A Nanobody on a GntR-Family Regulator: Residue Replacements at a Helical Surface

The surface to be covered here is mostly helical, studded with charged side chains of both signs, with a few aromatic and small polar residues among them. It belongs to a GntR family transcriptional regulator from Micromonospora, and the sequence shown may be one domain of that protein. Regulators of this family typically carry a DNA-binding domain near the start of the chain. The binder is a nanobody, a single antibody domain that reaches its target mainly through three loops, CDR1, CDR2 and CDR3.

Target sequence: MPTPHYGQPRYRFIASDLRERIESGAIPPGSLLPTESALTAEYRTSRGTVRQAIAALRDDGLVATEHGRGTVAQMRSIDNPLPEGLEIETRQRTVAASTELARLFGVDVDTPLLERETIARRHEAVESVTRIYHLPTQVV

Starting binder sequence: DVQLVESGGGLVQPGGSLRLSCAASESIFNVPYMAWYRQGPGEQRELVAVIFSDGIIDYADSVKGRFTISRDNAKNMVYLLMSNLRPEDTAVYYCNRGYHGPWGQGTQVTVSS

Modelled complex:
Amino acid sequence: MPTPHYGQPRYRFIASDLRERIESGAIPPGSLLPTESALTAEYRTSRGTVRQAIAALRDDGLVATEHGRGTVAQMRSIDNPLPEGLEIETRQRTVAASTELARLFGVDVDTPLLERETIARRHEAVESVTRIYHLPTQVV
Amino acid sequence: DVQLVESGGGLVQPGGSLRLSCAASESIFNVPYMAWYRQGPGEQRELVAVIFSDGIIDYADSVKGRFTISRDNAKNMVYLLMSNLRPEDTAVYYCNRGYHGPWGQGTQVTVSS
Repeated sequence: MPTPHYGQPRYRFIASDLRERIESGAIPPGSLLPTESALTAEYRTSRGTVRQAIAALRDDGLVATEHGRGTVAQMRSIDNPLPEGLEIETRQRTVAASTELARLFGVDVDTPLLERETIARRHEAVESVTRIYHLPTQVV
Repeated sequence: DVQLVESGGGLVQPGGSLRLSCAASESIFNVPYMAWYRQGPGEQRELVAVIFSDGIIDYADSVKGRFTISRDNAKNMVYLLMSNLRPEDTAVYYCNRGYHGPWGQGTQVTVSS
């Protein structure tokens, strides 16, 4: 019997699909995600796999856990924080590539990059900062 | 909003090969993933292969080692190269950026002697 060390867990697919449903509005911001049981049935997978997918979404700031209520898709806030005080703020801007980013992307320093910054706060304290960088026009 | 058109299906003998294509009406660069699904006669639609935006790929166990998913962002194309085809691979194949649709017409693959 082979050891189940595949190249990537199935939770990545479920997380990516839920991300698309949230970003497209199929799961509206501020609404509850389906329960873990419902997601397990829907994707025909284990509860552990569903929990991993939700954890990945939480790490990316797309969902938040509300104790006693479940998992909530992040809504566009009007400064109304989640019950646990978790707040997610996202912005996009163009930045000049630093020396390190230029090296990683294989471009010249000061090449324009698209930066998406997500900041998670709990009760005014910053818990995480995520910065994602892309070339503005990339062909692979 | 995004239209996806599948093509490249056909009739093939066991052990044969086909290359399916998925043409997108607009950029697929920023979608979280692109995937191929299939639905055999009287069966539920199942995930066959997925390519994520970061380039990581996953396959259903039934097709590992025989199918290869790829994409060309410049042409807004996703491909499924199918080799060593078996009768159980007979299905309508769909490309999608989501698990729940909407679904296109798909492209029929029939593997029979």

Residues are counted straight along each chain as shown, not by an antibody numbering scheme. On the target, the helical part of the site comprises Arg12, Phe13, Ser16, Asp17, Arg19, Glu20, Arg21, Glu23, Glu42 and Tyr43, and Arg44 sits in a loop. Structures and binding outcomes alike are computed here; none of them has been measured. The starting design has no reliably modelled placement on the target, so its contacts cannot be read at first. Each variant is built on the current lead and compared with it, and it takes over the lead only if it is predicted to bind better.

The first variant carries two replacements, I56P in CDR2 and Y99R in CDR3. The way I see it, I56P with Y99R is a predicted loss for binding, and the starting design remains the current lead. Neither the old nor the new complex has a placement firm enough to show what these residues touch. One plausible factor is that arginine gives up the aromatic ring of Tyr99 and brings a positive charge instead, but the pair is tested together and neither replacement can be blamed alone.

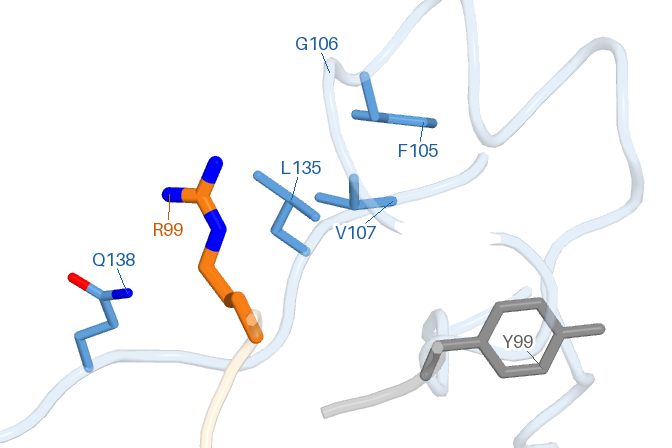
Close-up of Y99R, with the old side chain in gray, the new one in orange and target residues Phe105, Gly106, Val107, Leu135 and Gln138 in blue. These views use one predicted model apiece and draw its polar contacts as dashes; the description keeps to bonds found in a majority of the models.

The next variant returns to CDR2 with a single replacement, I56L. I56L appears inconsequential for binding in the prediction, and the current lead is kept. Isoleucine and leucine are both greasy and of the same size, differing only in where the side chain branches, which probably accounts for the small effect. The contacts cannot confirm this, because the placement is still unreliable on both sides of the comparison.

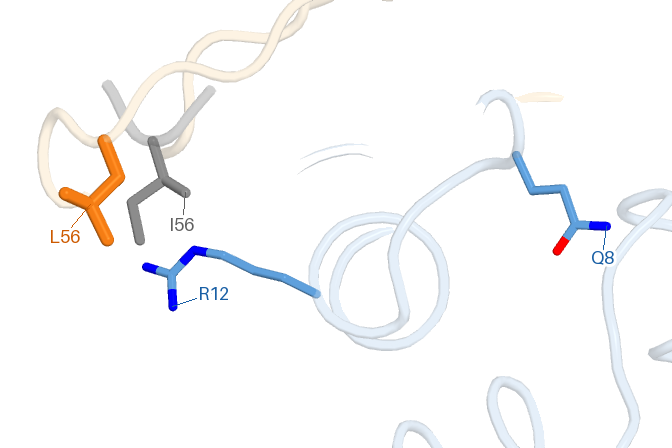
Close-up of I56L, with target residues Gln8 and Arg12 drawn.

Now CDR1 and CDR3 change together, through P32E and Y99V. Predicted outcome of P32E with Y99V: destabilizes the complex with the target. The current lead stays as it is. Again no dependable contacts are available for either residue, before or after. Valine is much smaller than tyrosine and has no ring, so lost aromatic surface at position 99 may contribute, though the new negative charge at position 32 could matter as well.

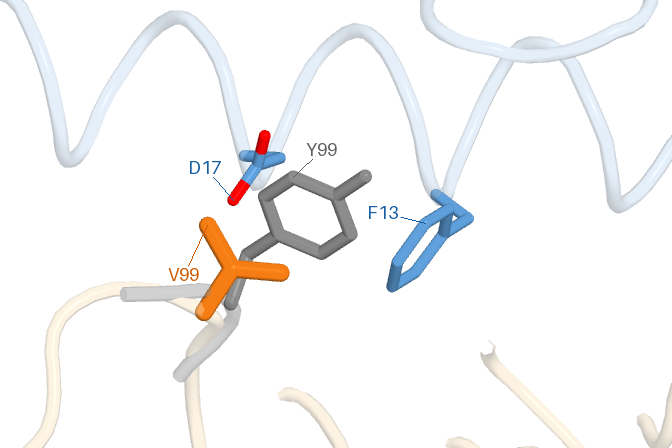
Close-up of Y99V, with target residues Phe13 and Asp17 drawn.

Two CDR2 residues are replaced in the next variant, F52M and I56G. The F52M and I56G variant is set against the current lead, and its predicted binding to the target is found to be inferior, so it is not carried forward. Methionine keeps the greasy character of Phe52 but not the ring, while glycine removes the side chain of Ile56 entirely. Either loss could be involved; with no trustworthy placement, the model does not say which.

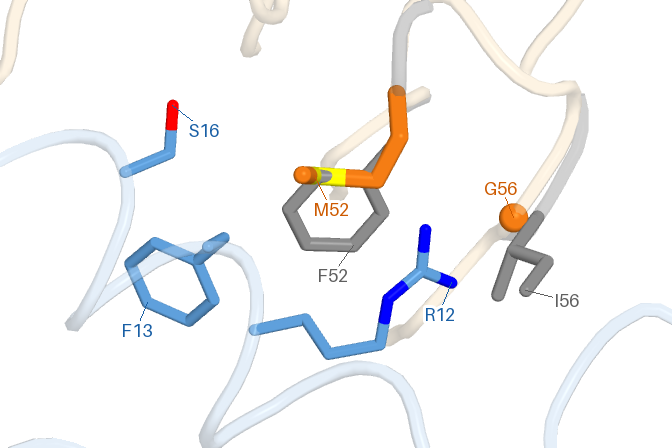
Close-up of F52M and I56G, with target residues Arg12, Phe13 and Ser16 drawn.

Attention moves to CDR3, where H100Y exchanges one ring for a larger one. Judged against the current lead, the H100Y variant's hold on the target is predicted to be looser, and the lead does not change. What His100 touches at this stage is unknown, and so is what Tyr100 would touch. The contacts therefore offer no explanation for this loss.

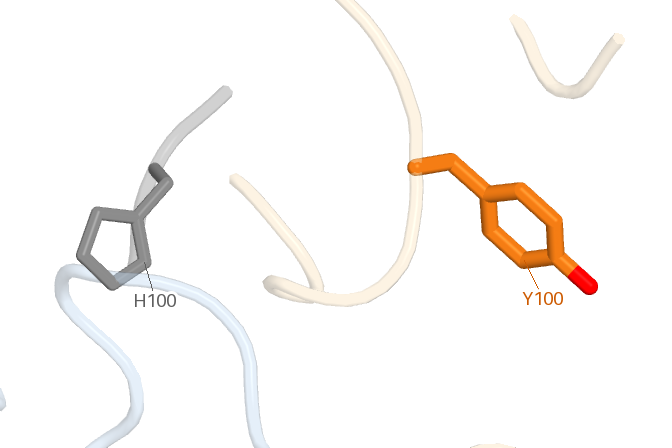
Close-up of H100Y, where no target residue is close enough to be drawn.

The neighbouring CDR3 position is taken up again with Y99W. Against the target, Y99W makes for a better binder by prediction, and this variant becomes the current lead. It also brings a placement that can be read. Trp99 lies against the target's Phe13, Tyr43 and Arg44, its side chain hydrogen-bonds to the backbone of Glu42, and its own backbone hydrogen-bonds to Asp17. Since the contacts of Tyr99 were never resolved, these cannot be counted as gains one by one, but the larger aromatic surface of tryptophan is a likely reason for the improvement.

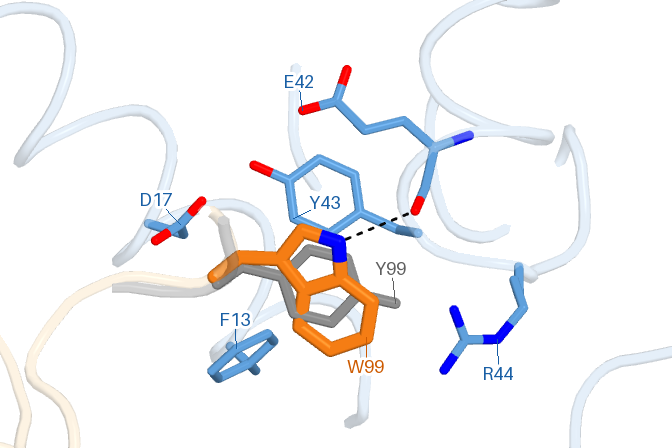
Close-up of Y99W, with target residues Phe13, Asp17, Glu42, Tyr43 and Arg44 drawn.

In CDR2, D54L swaps an acidic side chain for a greasy one of similar size. The way I see it, D54L is a loss for binding, and a large one in the prediction; the current lead stands. In the lead, Asp54 forms a salt bridge with the target's Arg12. Leucine has no charge and cannot form it, which is the probable cause. The variant itself no longer has a placement that can be trusted.

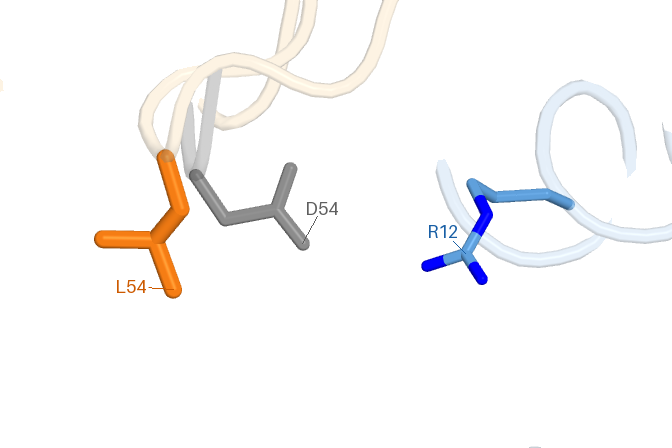
Close-up of D54L, with target residue Arg12 drawn.

W99V tests the new tryptophan in CDR3 against a small aliphatic side chain. W99V appears strongly detrimental to binding in the prediction, and Trp99 is retained in the current lead. The tryptophan had been resting against Phe13, Tyr43 and Arg44 and hydrogen-bonding to Asp17 and Glu42; with Val99 the modelled placement falls apart. Valine has neither the ring nor any side-chain group able to hydrogen-bond, so a loss is to be expected.

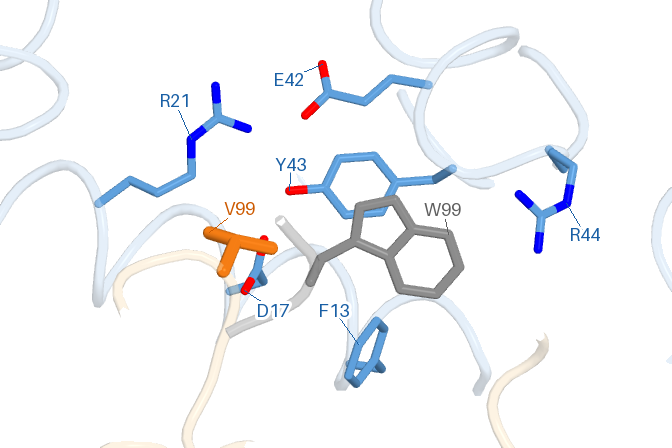
Close-up of W99V, with target residues Phe13, Asp17, Arg21, Glu42, Tyr43 and Arg44 drawn.

Two adjacent CDR2 residues change next, I57Y and D58L. Predicted outcome of I57Y with D58L: destabilizes the complex with the target, and by a wide margin. The lead is unchanged. Ile57 has no lasting contact with the target, and Asp58 only grazes Gln8, Pro9 and Arg10, while the variant has no dependable placement at all. Contacts this slight do not explain so large a loss. Removing a negative charge close to Arg10 may be part of it, but the two replacements are not separated.

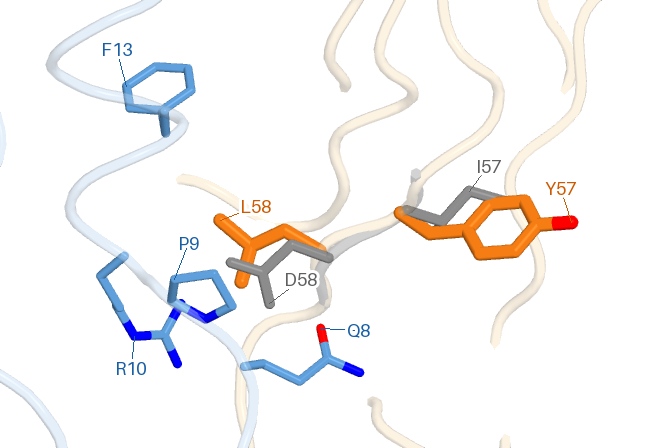
Close-up of I57Y and D58L, with target residues Gln8, Pro9, Arg10 and Phe13 drawn.

CDR2 changes at two places in the following variant, F52Y and Y59K. The F52Y and Y59K variant is set against the current lead, and its predicted binding to the target is found to be superior, so it takes over as the lead. Phe52 rests on Arg12, Phe13 and Ser16. Tyr52 keeps all three and adds a side-chain hydrogen bond to the backbone of Phe13. At position 59, a light touch on Gln8 becomes a light touch on Arg10, not an obvious benefit for a positively charged lysine. The added hydrogen bond is a reasonable candidate for the gain, yet the pair is never split, so the credit stays open.

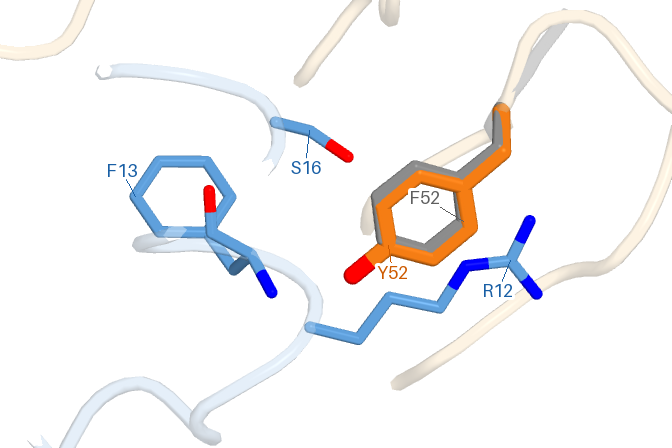
Close-up of F52Y, with target residues Arg12, Phe13 and Ser16 drawn.

V50M and D58Y come next, both in CDR2. Judged against the current lead, the hold of the V50M and D58Y variant on the target is predicted to be much looser, and the lead is kept. In that lead Val50 sits against Phe13, and Asp58 now lies on Arg10 and forms a salt bridge with it. Tyrosine, being uncharged, cannot keep that salt bridge, which may account for part of the loss. The share due to methionine is unknown, as the variant has no reliable placement.

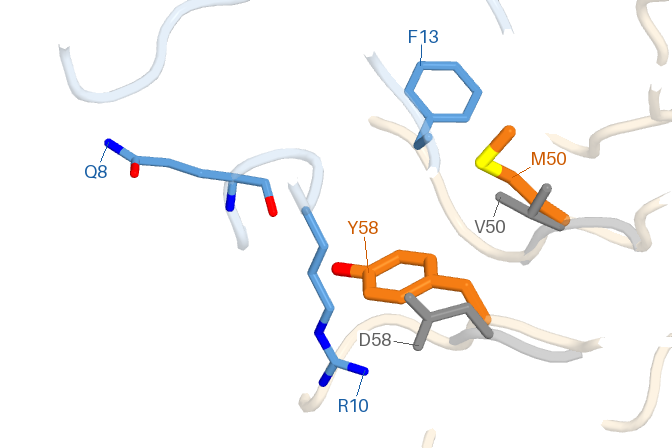
Close-up of V50M and D58Y, with target residues Gln8, Arg10 and Phe13 drawn.

The next variant joins a CDR1 replacement, Y33F, to one in CDR2, I56L. Against the target, Y33F with I56L makes for a worse binder by prediction, and the current lead remains. Tyr33 rests on Phe13, Ser16 and Asp17 and also hydrogen-bonds to Asp17; Phe33 keeps the three neighbours but loses the hydrogen bond, a likely contributor. Leu56 settles against Arg12, which Ile56 only brushed. The whole placement shifts too: the binder's Tyr37 gains contact with Phe13, while Pro32 loses Ser16 and Arg19, and Tyr52 loses Ser16.

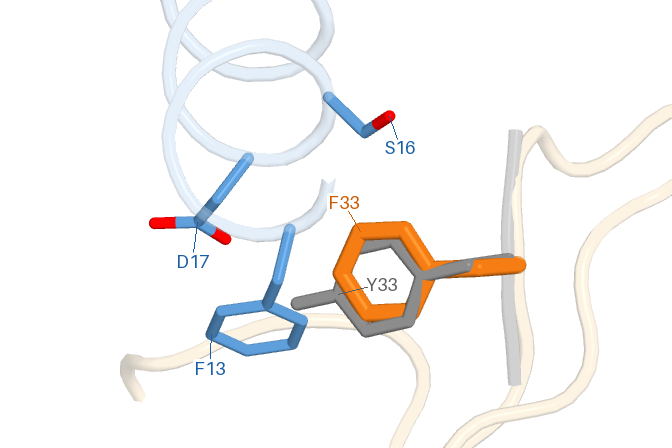
Close-up of Y33F, with target residues Phe13, Ser16 and Asp17 drawn.

P32I is a single replacement in CDR1, trading a rigid ring for a branched greasy chain. The way I see it, P32I is a predicted gain for binding, and it is carried forward as the current lead. Both residues sit against the same three target residues, Ser16, Arg19 and Glu20. The list of contacts therefore does not explain the gain, although the larger greasy side chain of isoleucine may fill this spot better.

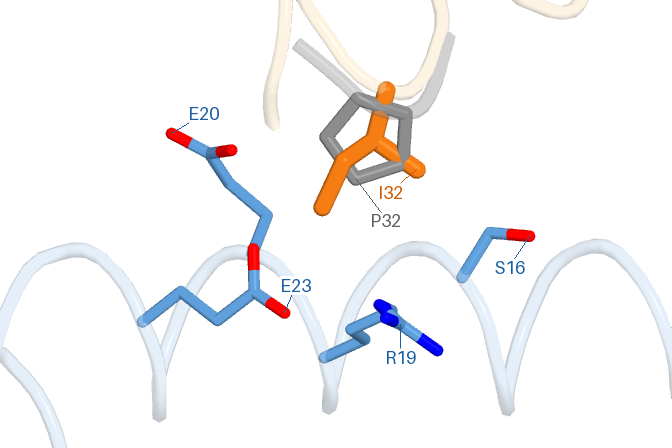
Close-up of P32I, with target residues Ser16, Arg19, Glu20 and Glu23 drawn.

One residue in CDR2 and one in CDR3 now change together, I56G and G98T. I56G with G98T appears beneficial to binding in the prediction, and the variant becomes the current lead. Gly56 still only skims Arg12, as Ile56 did. Thr98 stays in light contact with Asp17 and now reaches Glu20 as well. The placement shifts, and the contact changes are too small to account for the gain with any certainty. I56G was also part of an earlier losing pair, so its own effect remains unclear.

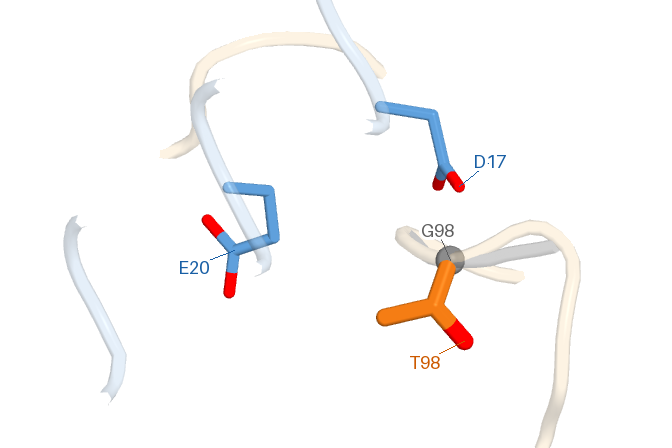
Close-up of G98T, with target residues Asp17 and Glu20 drawn.

Position 52 in CDR2 is examined on its own with Y52H. Predicted outcome of Y52H: destabilizes the complex with the target, severely. The lead keeps Tyr52. The tyrosine covers Arg12, Phe13 and Ser16 and hydrogen-bonds to the backbone of Phe13. His52 rests only on Arg12 and hydrogen-bonds to Ser16 instead. Histidine is also aromatic, but its ring is smaller and more polar, so it probably makes a poorer partner for Phe13.

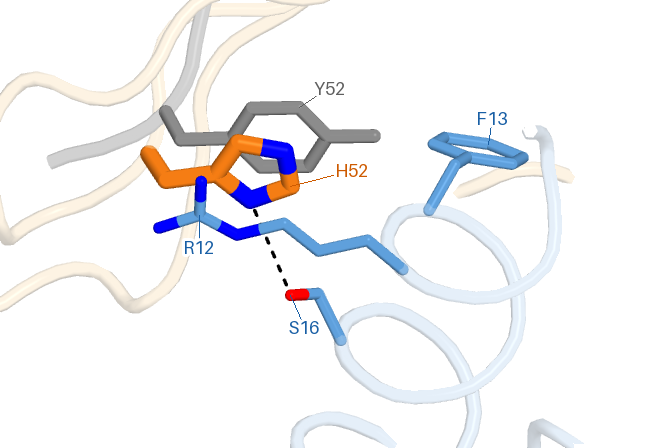
Close-up of Y52H, with target residues Arg12, Phe13 and Ser16 drawn.

The same residue is then replaced by an aliphatic one, Y52I. The Y52I variant is set against the current lead, and its predicted binding to the target is found to be far inferior, so Tyr52 stays. Isoleucine is greasy, but it has no ring and no group to hydrogen-bond to the backbone of Phe13, and those two absences probably explain the result. No trustworthy placement is left from which to read new contacts.

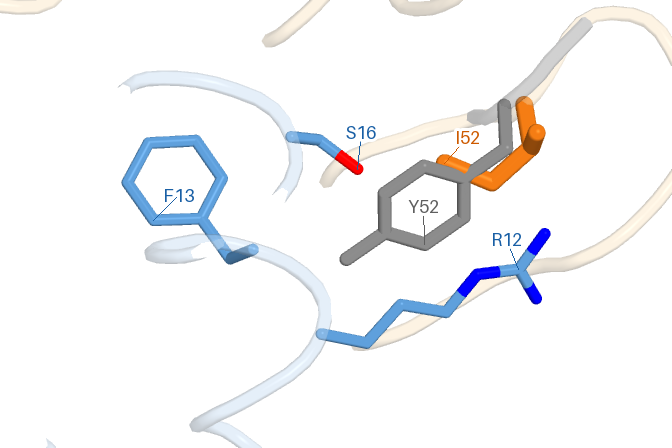
Close-up of Y52I, with target residues Arg12, Phe13 and Ser16 drawn.

F29S, in CDR1, replaces a large aromatic residue with a small polar one. Judged against the current lead, the F29S variant's hold on the target is predicted to be neither firmer nor looser, and the lead is kept. Neither Phe29 nor Ser29 has a lasting contact with the target. That fits the absence of an effect, even though the modelled placement shifts somewhat.

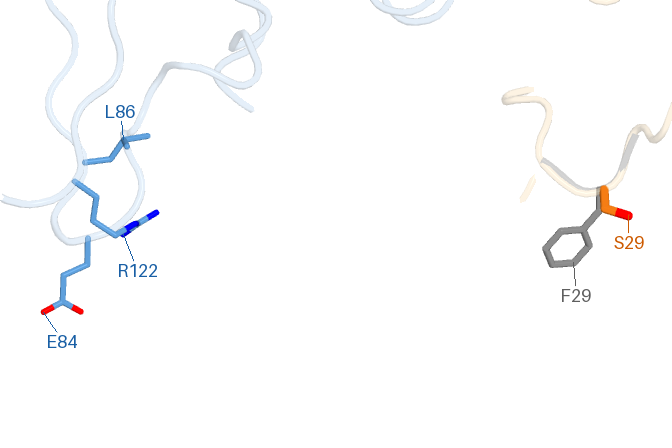
Close-up of F29S, with target residues Glu84, Leu86 and Arg122 drawn.

The series ends here, and the best design overall is the variant that brought in I56G and G98T. Relative to the start it carries P32I, F52Y, I56G, Y59K, G98T and Y99W. It is predicted to bind far better than the starting design, and its modelled interface deserves moderate confidence.

Final binder sequence: DVQLVESGGGLVQPGGSLRLSCAASESIFNVIYMAWYRQGPGEQRELVAVIYSDGGIDKADSVKGRFTISRDNAKNMVYLLMSNLRPEDTAVYYCNRTWHGPWGQGTQVTVSS

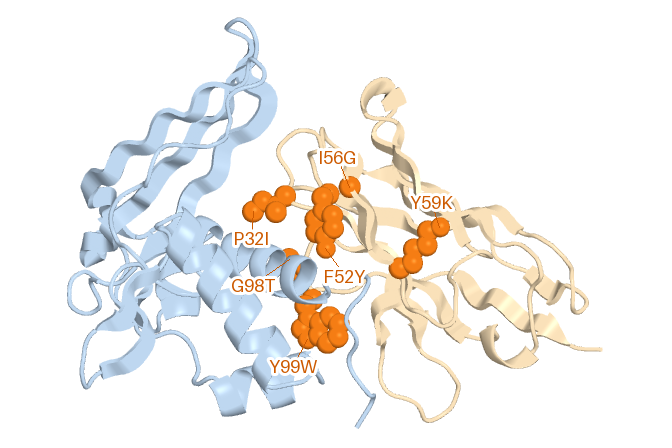
The whole final complex, with the target in pale blue, the binder in pale orange and the side chains that differ from the start as orange spheres.

What does this target want from a binder? Above all, the predictions favor greasy and aromatic cover over the target's Phe13. In the final model Tyr33, Tyr37, Leu47, Val50, Tyr52 and Trp99 of the binder all lie against it. Position 99 calls for a large aromatic side chain: tryptophan improves on tyrosine, and valine in its place is heavily penalized. Position 52 calls for tyrosine, since histidine and isoleucine each cost a great deal when tried alone. Whether tyrosine truly beats phenylalanine there is less certain, because that step came together with Y59K.

The second need is matched charge. Asp54 should stay acidic to face Arg12, and replacing it with leucine is the clearest warning against removing a charge here. Asp58 is probably worth keeping as well, though both of its replacements came with a partner. In CDR3, Arg97 forms a salt bridge with Glu20, and His100 lies against Arg21 and Glu42 and hydrogen-bonds to both; the one replacement tried at His100 is predicted to weaken binding, and Arg97 was never tested.

Around these anchors, position 32 favors a greasy isoleucine beside Ser16, Arg19 and Glu20, and the hydroxyl of Tyr33 seems worth keeping for Asp17. Position 56 gives no firm rule: leucine alone changes nothing, and glycine appears in both a losing and a winning pair. Position 29 tolerates change. The predictions favor spending effort on the residues that meet Phe13 and Arg12, and avoiding small or non-aromatic side chains at positions 52 and 99.